# Designing a minibinder against a Gat-family PTS IIB component

The surface covered by the binder spans two helical segments of its target, along with neighbouring loops and part of a strand. Lysines and an arginine lie there among threonines, valines and a leucine. The target is a Gat-family IIB component of the phosphotransferase system (PTS) from Eubacteriaceae, and the binder is a helical protein of 86 residues. Every structure and outcome described here is a computational prediction, not a measurement.

Target sequence: MAKKILVACGTAIATSTVVAKKIEKICKEKGIDCMTVQCKASEALSKAKTLKPDVIVSTTQIPEGSGVPVINGRSFLTGVKLQETIDELMEVLGK

Starting binder: GLSDEDVENMTKEELKAFIRRNADRYERVADKLDNGELEDADDARFLRDVIKVRERLAELDAEISAEEYRARMAFFRAQRRRLNRL

In silico complex, binder last:
């Protein structure tokens, strides 16, 4: 079963595409079958209820209550703590 | 704070060291900005400095694609816009 990753970004739609592509590349390199779905951060909670993702990766803070792990997606755009973020993502997905 | 000239005069290695040295504070301040909780003028100035350094690093990245460059710059502009509303 493919892992479902919800990628949430603020108002900059181009950022979610780049983050999703980086995540898909990492999953492919690690042998993880995944799909990404993109949304605005403001829609992340409602989208999570219907999509039921395994993880949310968001470039901005989203409200608590999604019911799934939320990972700081800013790292994919900034490089700050990037390896730590990749390790966290792999841990969530490798279950 | 850092001027545009200050950042232009920094080497790539100095810019990367600045980011690495300030990584933890950046994440805390960025979270405050996202939550609408950023009130400290020193934190706001700090975040503007980090943004300048990151913009310069993106300009100096010889391997960055146009798509990624635009995405990074759009993200930084969104942060600047929120800071300017404070």
């Amino acid at each position: 079963m493919a892992k479902k990753i919800l990628v949430a970004c603020g108002t900059a739609i181009a950022t979610s595409t780049v983050v999703a592509k980086k995540i898909e590349k990492i999953c492919k390199e690690k042998g993880i079958d995944c799909m990404t779905v993109q949304c605005k951060a403001s829609e992340a909670l409602s989208k999570a209820k219907t999509l039921k993702p395994d993880v949310i990766v968001s470039t901005t803070q989203i409200p608590e209550g999604s019911g799934v792990p939320v990972i700081n997606g800013r790292s994919f755009l900034t490089g700050v703590k990037l390896q730590e973020t990749i390790d966290e993502l792999m841990e969530v997905l490798g279950k | 704070g850092l001027s545009d000239e200050d950042v232009e005069n920094m080497t790539k290695e100095e810019l990367k060291a600045f980011i690495r040295r300030n990584a933890d504070r950046y994440e805390r301040v960025a979270d405050k900005l996202d939550n609408g909780e950023l009130e400290d003028a020193d934190d706001a100035r700090f975040l503007r400095d980090v943004i300048k350094v990151r913009e310069r690093l993106a300009e100096l990245d010889a391997e960055i694609s146009a798509e990624e460059y635009r995405a990074r710059m759009a993200f930084f502009r969104a942060q600047r816009r929120r800071l300017n509303r404070l």

## Helix 2 of the binder

The first candidate, D34T, ranks worse than the starting design. The binder's Asp34 forms a salt bridge with the target's Arg74 and hydrogen bonds to its Thr60 and the backbone of its Gln61. With threonine, the model cannot place the binder reliably, perhaps because this small, branched residue offers neither charge nor much surface for packing.

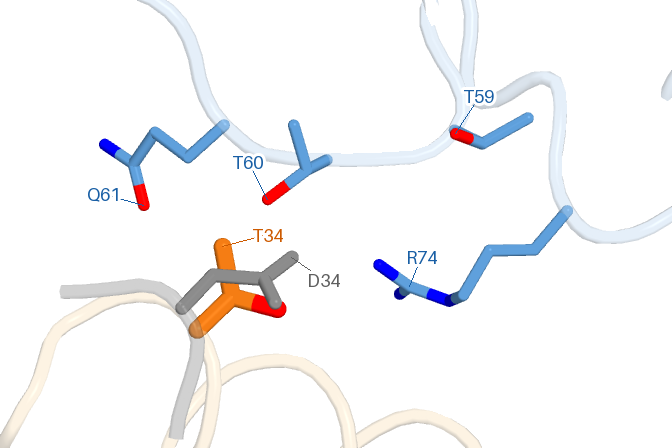
D34T near the target's Thr60, Gln61 and Arg74, with the old side chain gray, the new one orange and target residues blue. Throughout, dashed lines are the polar contacts of just the one model drawn; a bond that most other predictions lack is treated as absent in the text.

E27Y is predicted to be very harmful. The binder's Glu27 hydrogen bonds to the target's Asn72 and pairs with its Arg74, whereas tyrosine yields no dependable complex. A bulky, neutral ring is probably a poor substitute for a flexible carboxylate here.

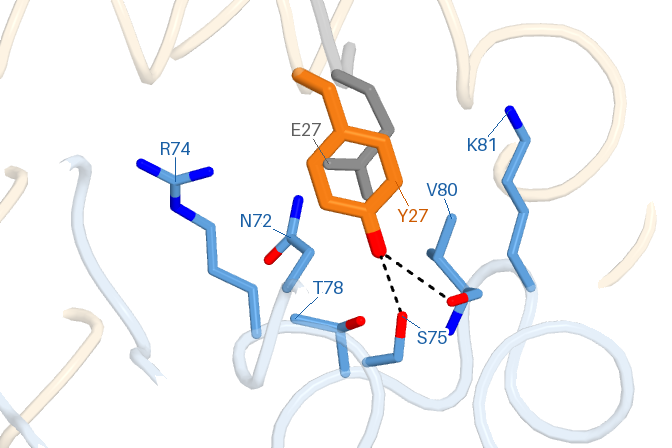
E27Y among the target's Asn72, Arg74, Val80 and Lys81.

With D24R, the modelled interface deteriorates. The binder's Asp24 makes a salt bridge to the target's Lys81, and arginine leaves the binding position uncertain, plausibly because attraction turns into repulsion.

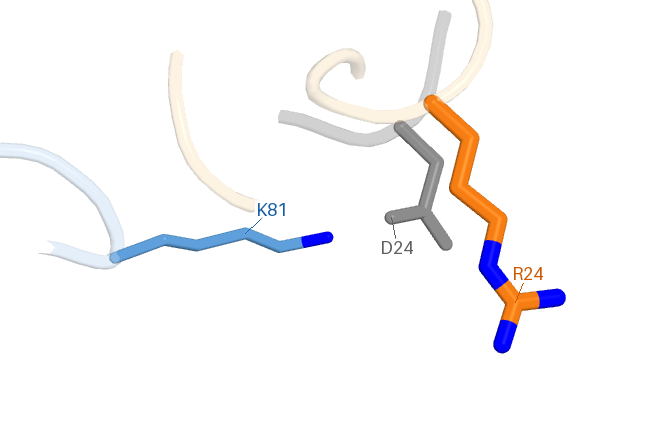
D24R beside the target's Lys81.

Y26N is predicted to be harmless, ranking about level with the start. The binder's Tyr26 only grazes the target's Arg74 and Thr78, and asparagine just brushes its Val80, suggesting that little depends on this side chain. The binder's Asp34 also loses its hydrogen bonds to the target's Thr60 and Gln61 without apparent cost. The edit is not kept.

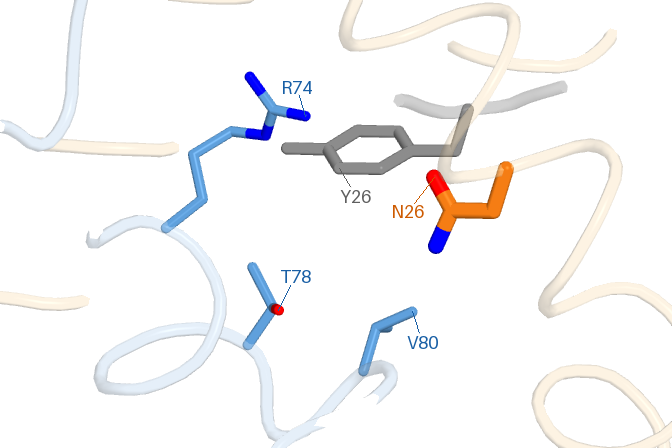
Y26N near the target's Arg74, Thr78 and Val80.

## The face formed by helices 2 and 4

E67Q/E68R comes out far behind in the prediction. The binder's Glu67 rests against the target's Val18 and pairs with its Lys21, while the binder's Glu68 pairs with the target's Lys22. Neutralizing one acid and reversing the other leaves no reliable arrangement. Lost charge complementarity is the likely cause, though this candidate cannot separate the two edits.

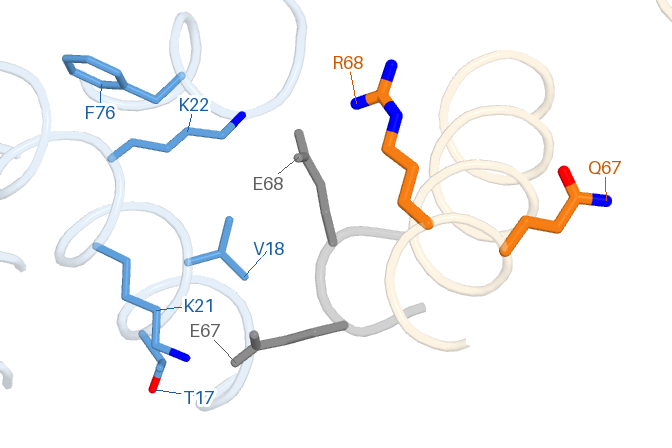
E67Q/E68R laid onto the earlier pose, near the target's Val18, Lys21 and Lys22.

E27M/D34N also ranks far worse. Both original acids form salt bridges with the target's Arg74, and neither replacement can do so. The model finds no trustworthy placement, and neither edit can be blamed alone.

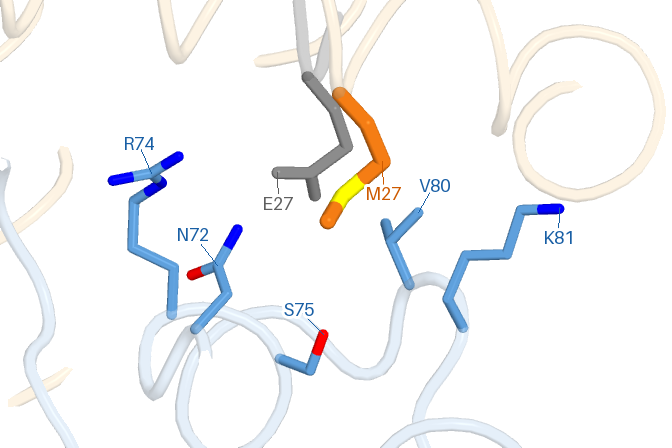
The E27M edit near the target's Asn72, Arg74 and Lys81.

D34Y/F75L ranks better and becomes the best design so far. The binder's Tyr34 gives up the aspartate's hydrogen bonds and salt bridge, and lies against the target's Thr60 and Arg74. Leucine at binder position 75 touches the target's Arg74 and Leu77, as phenylalanine did. Elsewhere, the binder's Glu27 loses its bonds to the target's Asn72 and Arg74, and the binder's Ala30 no longer touches that arginine. A ring can pack along an arginine's flat guanidinium group and aliphatic stem, which may outweigh these losses, although the credit so far belongs to the pair.

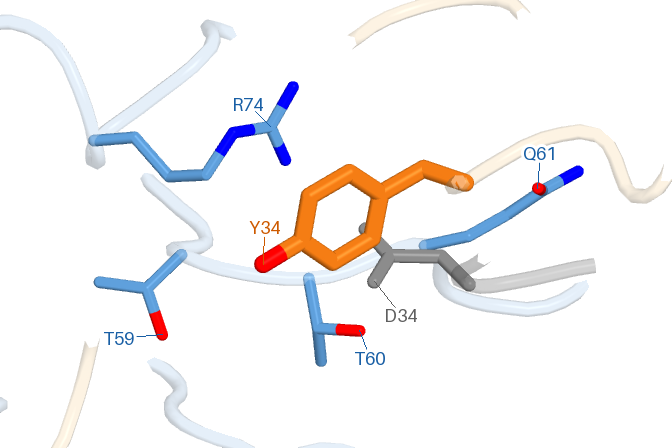
The D34Y edit beside the target's Thr60, Gln61 and Arg74.

Y34D, which leaves Leu75 in place, is predicted to be harmful. Aspartate again bonds to the target's Thr60 and Arg74, the binder's Glu27 recovers its polar contacts, and the binder's Arg72 gains a hydrogen bond to the backbone of the target's Leu77. Tyrosine therefore contributes in its own right, and its broad packing surface appears to be worth more than these bonds.

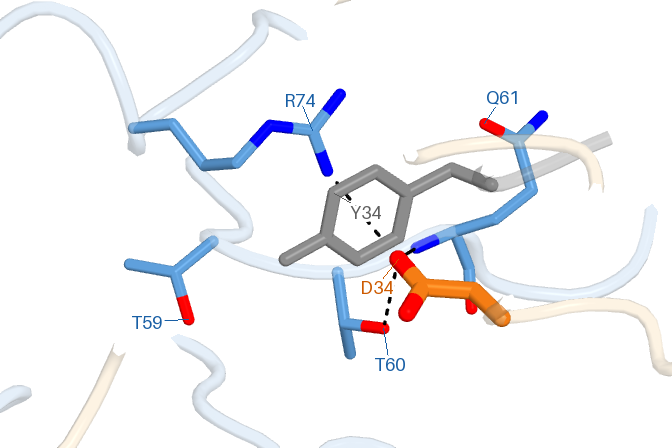
Y34D near the target's Thr60, Gln61 and Arg74.

G1S comes out ahead and joins D34Y/F75L in the best design so far. Neither glycine nor serine at the binder's N-terminus keeps steady contact with the target, so the contacts do not explain the gain.

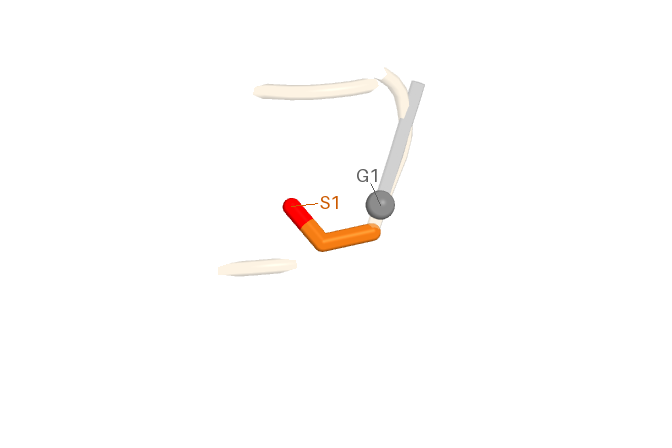
G1S, with no target residue close enough to be drawn.

Under the double reversion Y34D/L75F, the modelled interface deteriorates. The original polar network of the binder's Glu27 and Asp34 returns, and Phe75 meets the same target residues as leucine. Against this, the binder's Tyr26 loses contact with the target's Val80, its Glu27 with the target's Lys81, and its Arg82 with the target's Thr60. The two reversions may thus affect how the whole face sits.

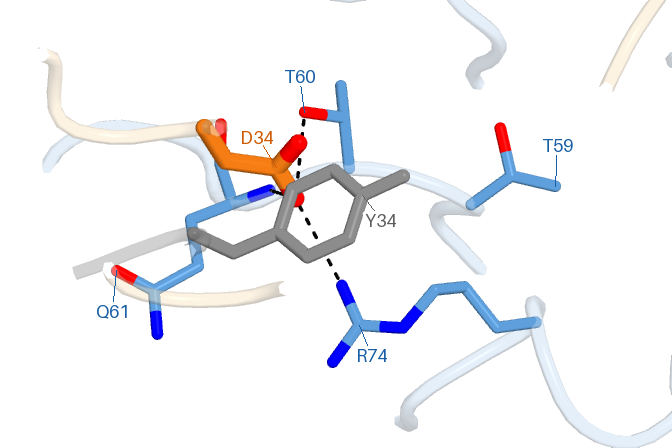
The Y34D edit next to the target's Thr60, Gln61 and Arg74.

## Helix 3 and the helices on either side

A41P/R54L ranks far worse. The binder's Ala41 has no lasting target contact, while its Arg54 lies against the target's Thr78 and hydrogen bonds to that residue's backbone. The candidate has no dependable binding position. Proline may disturb helix 3, or leucine may fit poorly, and the two effects cannot be told apart.

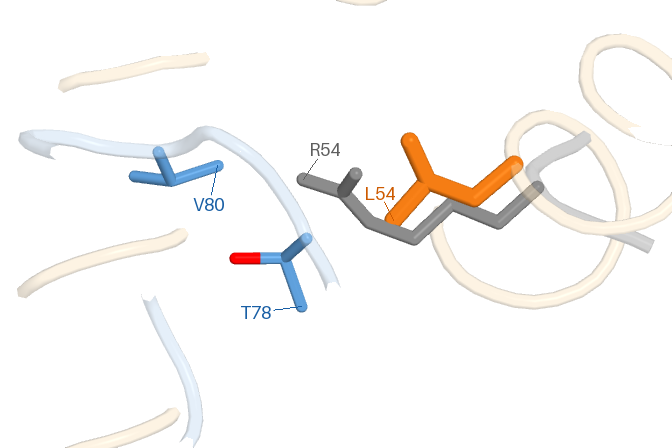
The R54L edit laid onto the earlier pose, near the target's Thr78 and Val80.

Y34D alone, now in the design carrying Ser1, comes out far behind. Aspartate restores the bonds to the target's Thr60, Gln61 and Arg74, while the binder's Glu27 trades packing on the target's Lys81 for its original polar contacts. The result again favors ring packing at position 34, though the contacts do not explain why the penalty is larger this time.

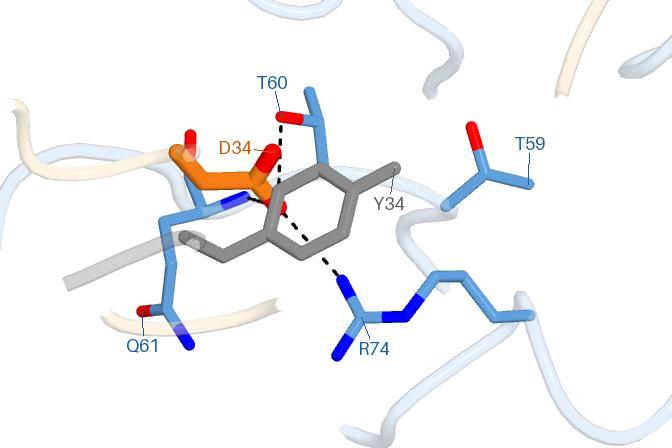
Y34D with the target's Thr60, Gln61 and Arg74.

L75F by itself is predicted to be very harmful, so leucine also contributes. Both side chains touch the target's Arg74 and Leu77, but with phenylalanine the binder's Glu27 leaves the target's Lys81 and pairs with its Arg74. The smaller leucine may let the surfaces fit more closely. The effects do not simply add, since either reversion alone costs more in this design than both together.

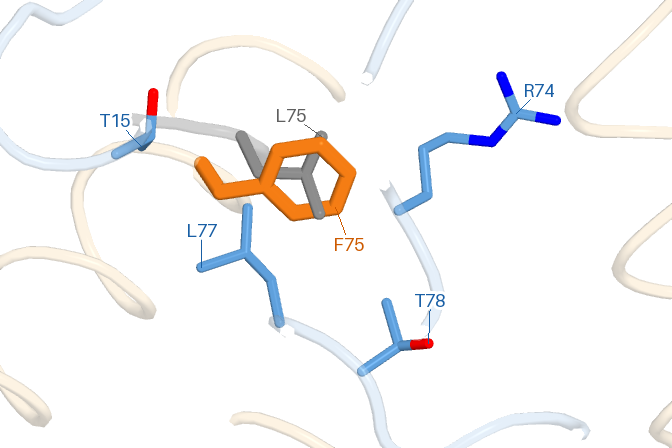
L75F among the target's Thr15, Arg74, Leu77 and Thr78.

Q79Y ranks worse. The binder's Gln79 scarcely reaches the target's Arg74, whereas tyrosine both packs against it and hydrogen bonds to it. These added contacts do not account for the decline, although crowding around the arginine is one possibility.

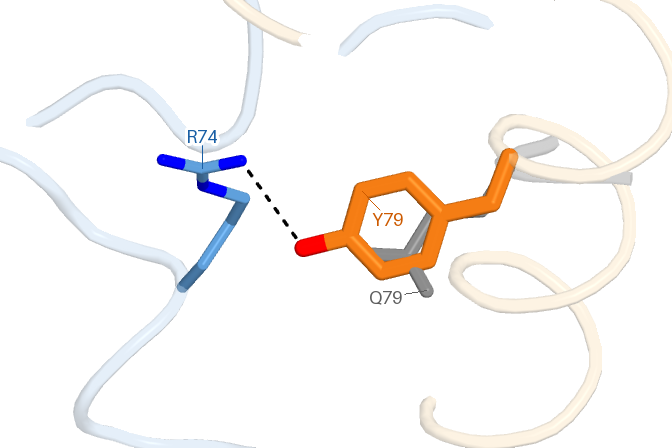
Q79Y beside the target's Arg74.

The modelled interface deteriorates sharply with R82G. The binder's Arg82 hydrogen bonds to the target's Thr60, and with glycine the placement becomes uncertain. Glycine both removes that side chain and tends to destabilize helices, so either effect could be responsible.

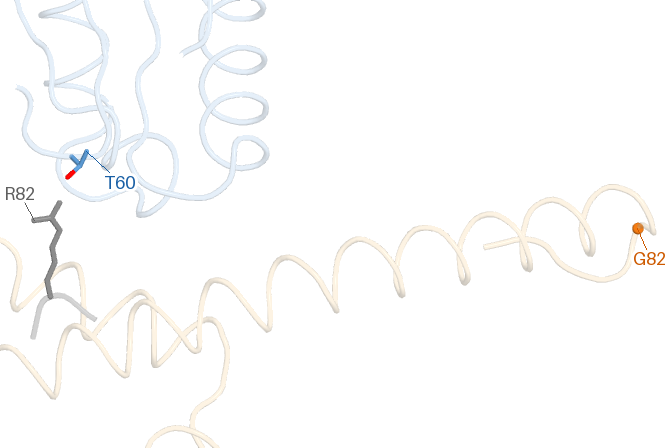
R82G laid onto the earlier pose, near the target's Thr60.

R54M comes out far ahead and is carried into the best design so far. Methionine stays against the target's Thr78 but gives up arginine's hydrogen bond to the backbone. Meanwhile, the binder's Glu27 regains its bond to the target's Asn72, and the binder's Arg72 bonds to the backbone of the target's Leu77. A flexible, nonpolar chain may suit the threonine's methyl group while removing a positive charge from beside a basic surface. Leucine also removes that charge, but it is branched and appeared only alongside A41P.

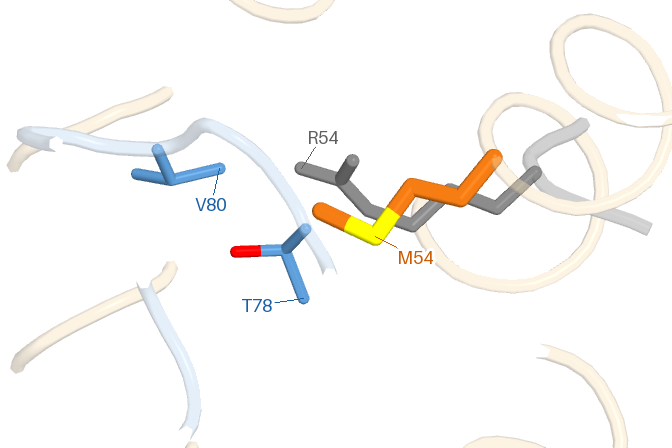
R54M near the target's Thr78 and Val80.

E67Q on its own ranks far worse. The packing on the target's Val18 and the salt bridge to its Lys21 both disappear, glutamine holds no steady contact, and the binder shifts position. Because the two side chains are nearly the same size, the negative charge is probably what anchors this part of helix 4.

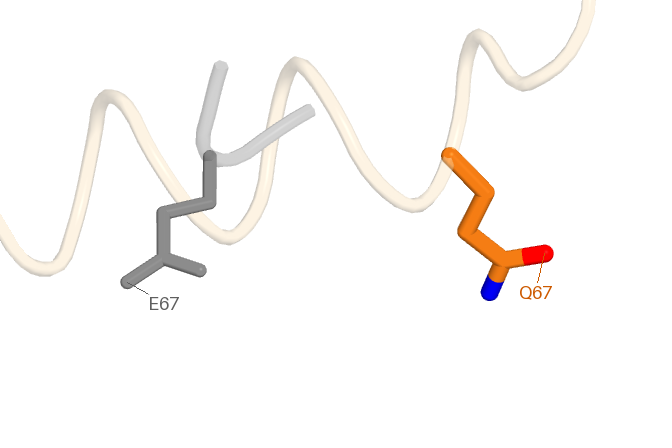
E67Q, with the old binder laid onto the new pose and no target residue close enough to be drawn.

## The interface as a whole

The best design overall carries G1S/D34Y/R54M/F75L. It ranks far better than the start, and its interface is predicted with confidence.

Final binder: SLSDEDVENMTKEELKAFIRRNADRYERVADKLYNGELEDADDARFLRDVIKVMERLAELDAEISAEEYRARMALFRAQRRRLNRL

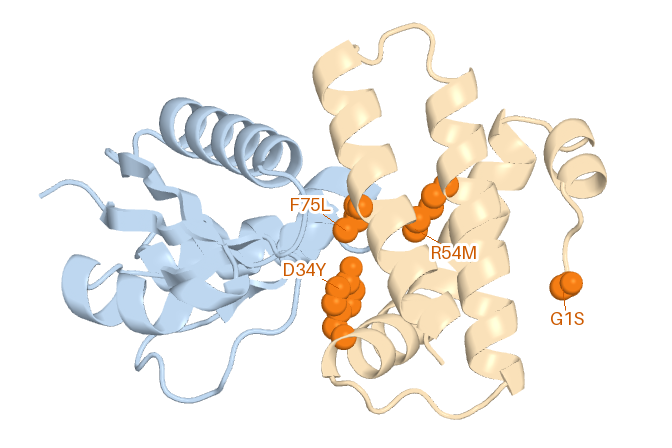
The final complex, with the target pale blue, the binder pale orange and side chains that differ from the start shown as orange spheres.

The predictions favor acidic binder residues facing the target's lysines: Asp24 opposite Lys81, and Glu67 opposite Lys21. The binder's Glu68 pairs with the target's Lys22, though it is never edited alone, and its unedited Asp31 supplies the salt bridge to the target's Arg74. Glutamate is also preferred at binder position 27, where it bonds to the target's Asn72 and lies against its Val80 and Lys81, as is arginine at position 82, which reaches the target's Thr60.

Between these polar anchors, the predictions favor well-fitted packing. Binder position 34 does best with tyrosine against the target's Thr60 and Arg74, position 75 with leucine against its Arg74 and Leu77, and position 54 with methionine against its Thr78. Serine at position 1 is favored for no evident structural reason, while position 26 tolerates asparagine in the starting design.

The changes predicted to be worth avoiding are neutralizing or reversing the acids that face the lysines, placing aromatic rings at binder positions 27, 75 or 79, and putting glycine at position 82. Restoring hydrogen bonds and salt bridges at position 34 at the expense of the tyrosine's packing is likewise disfavored.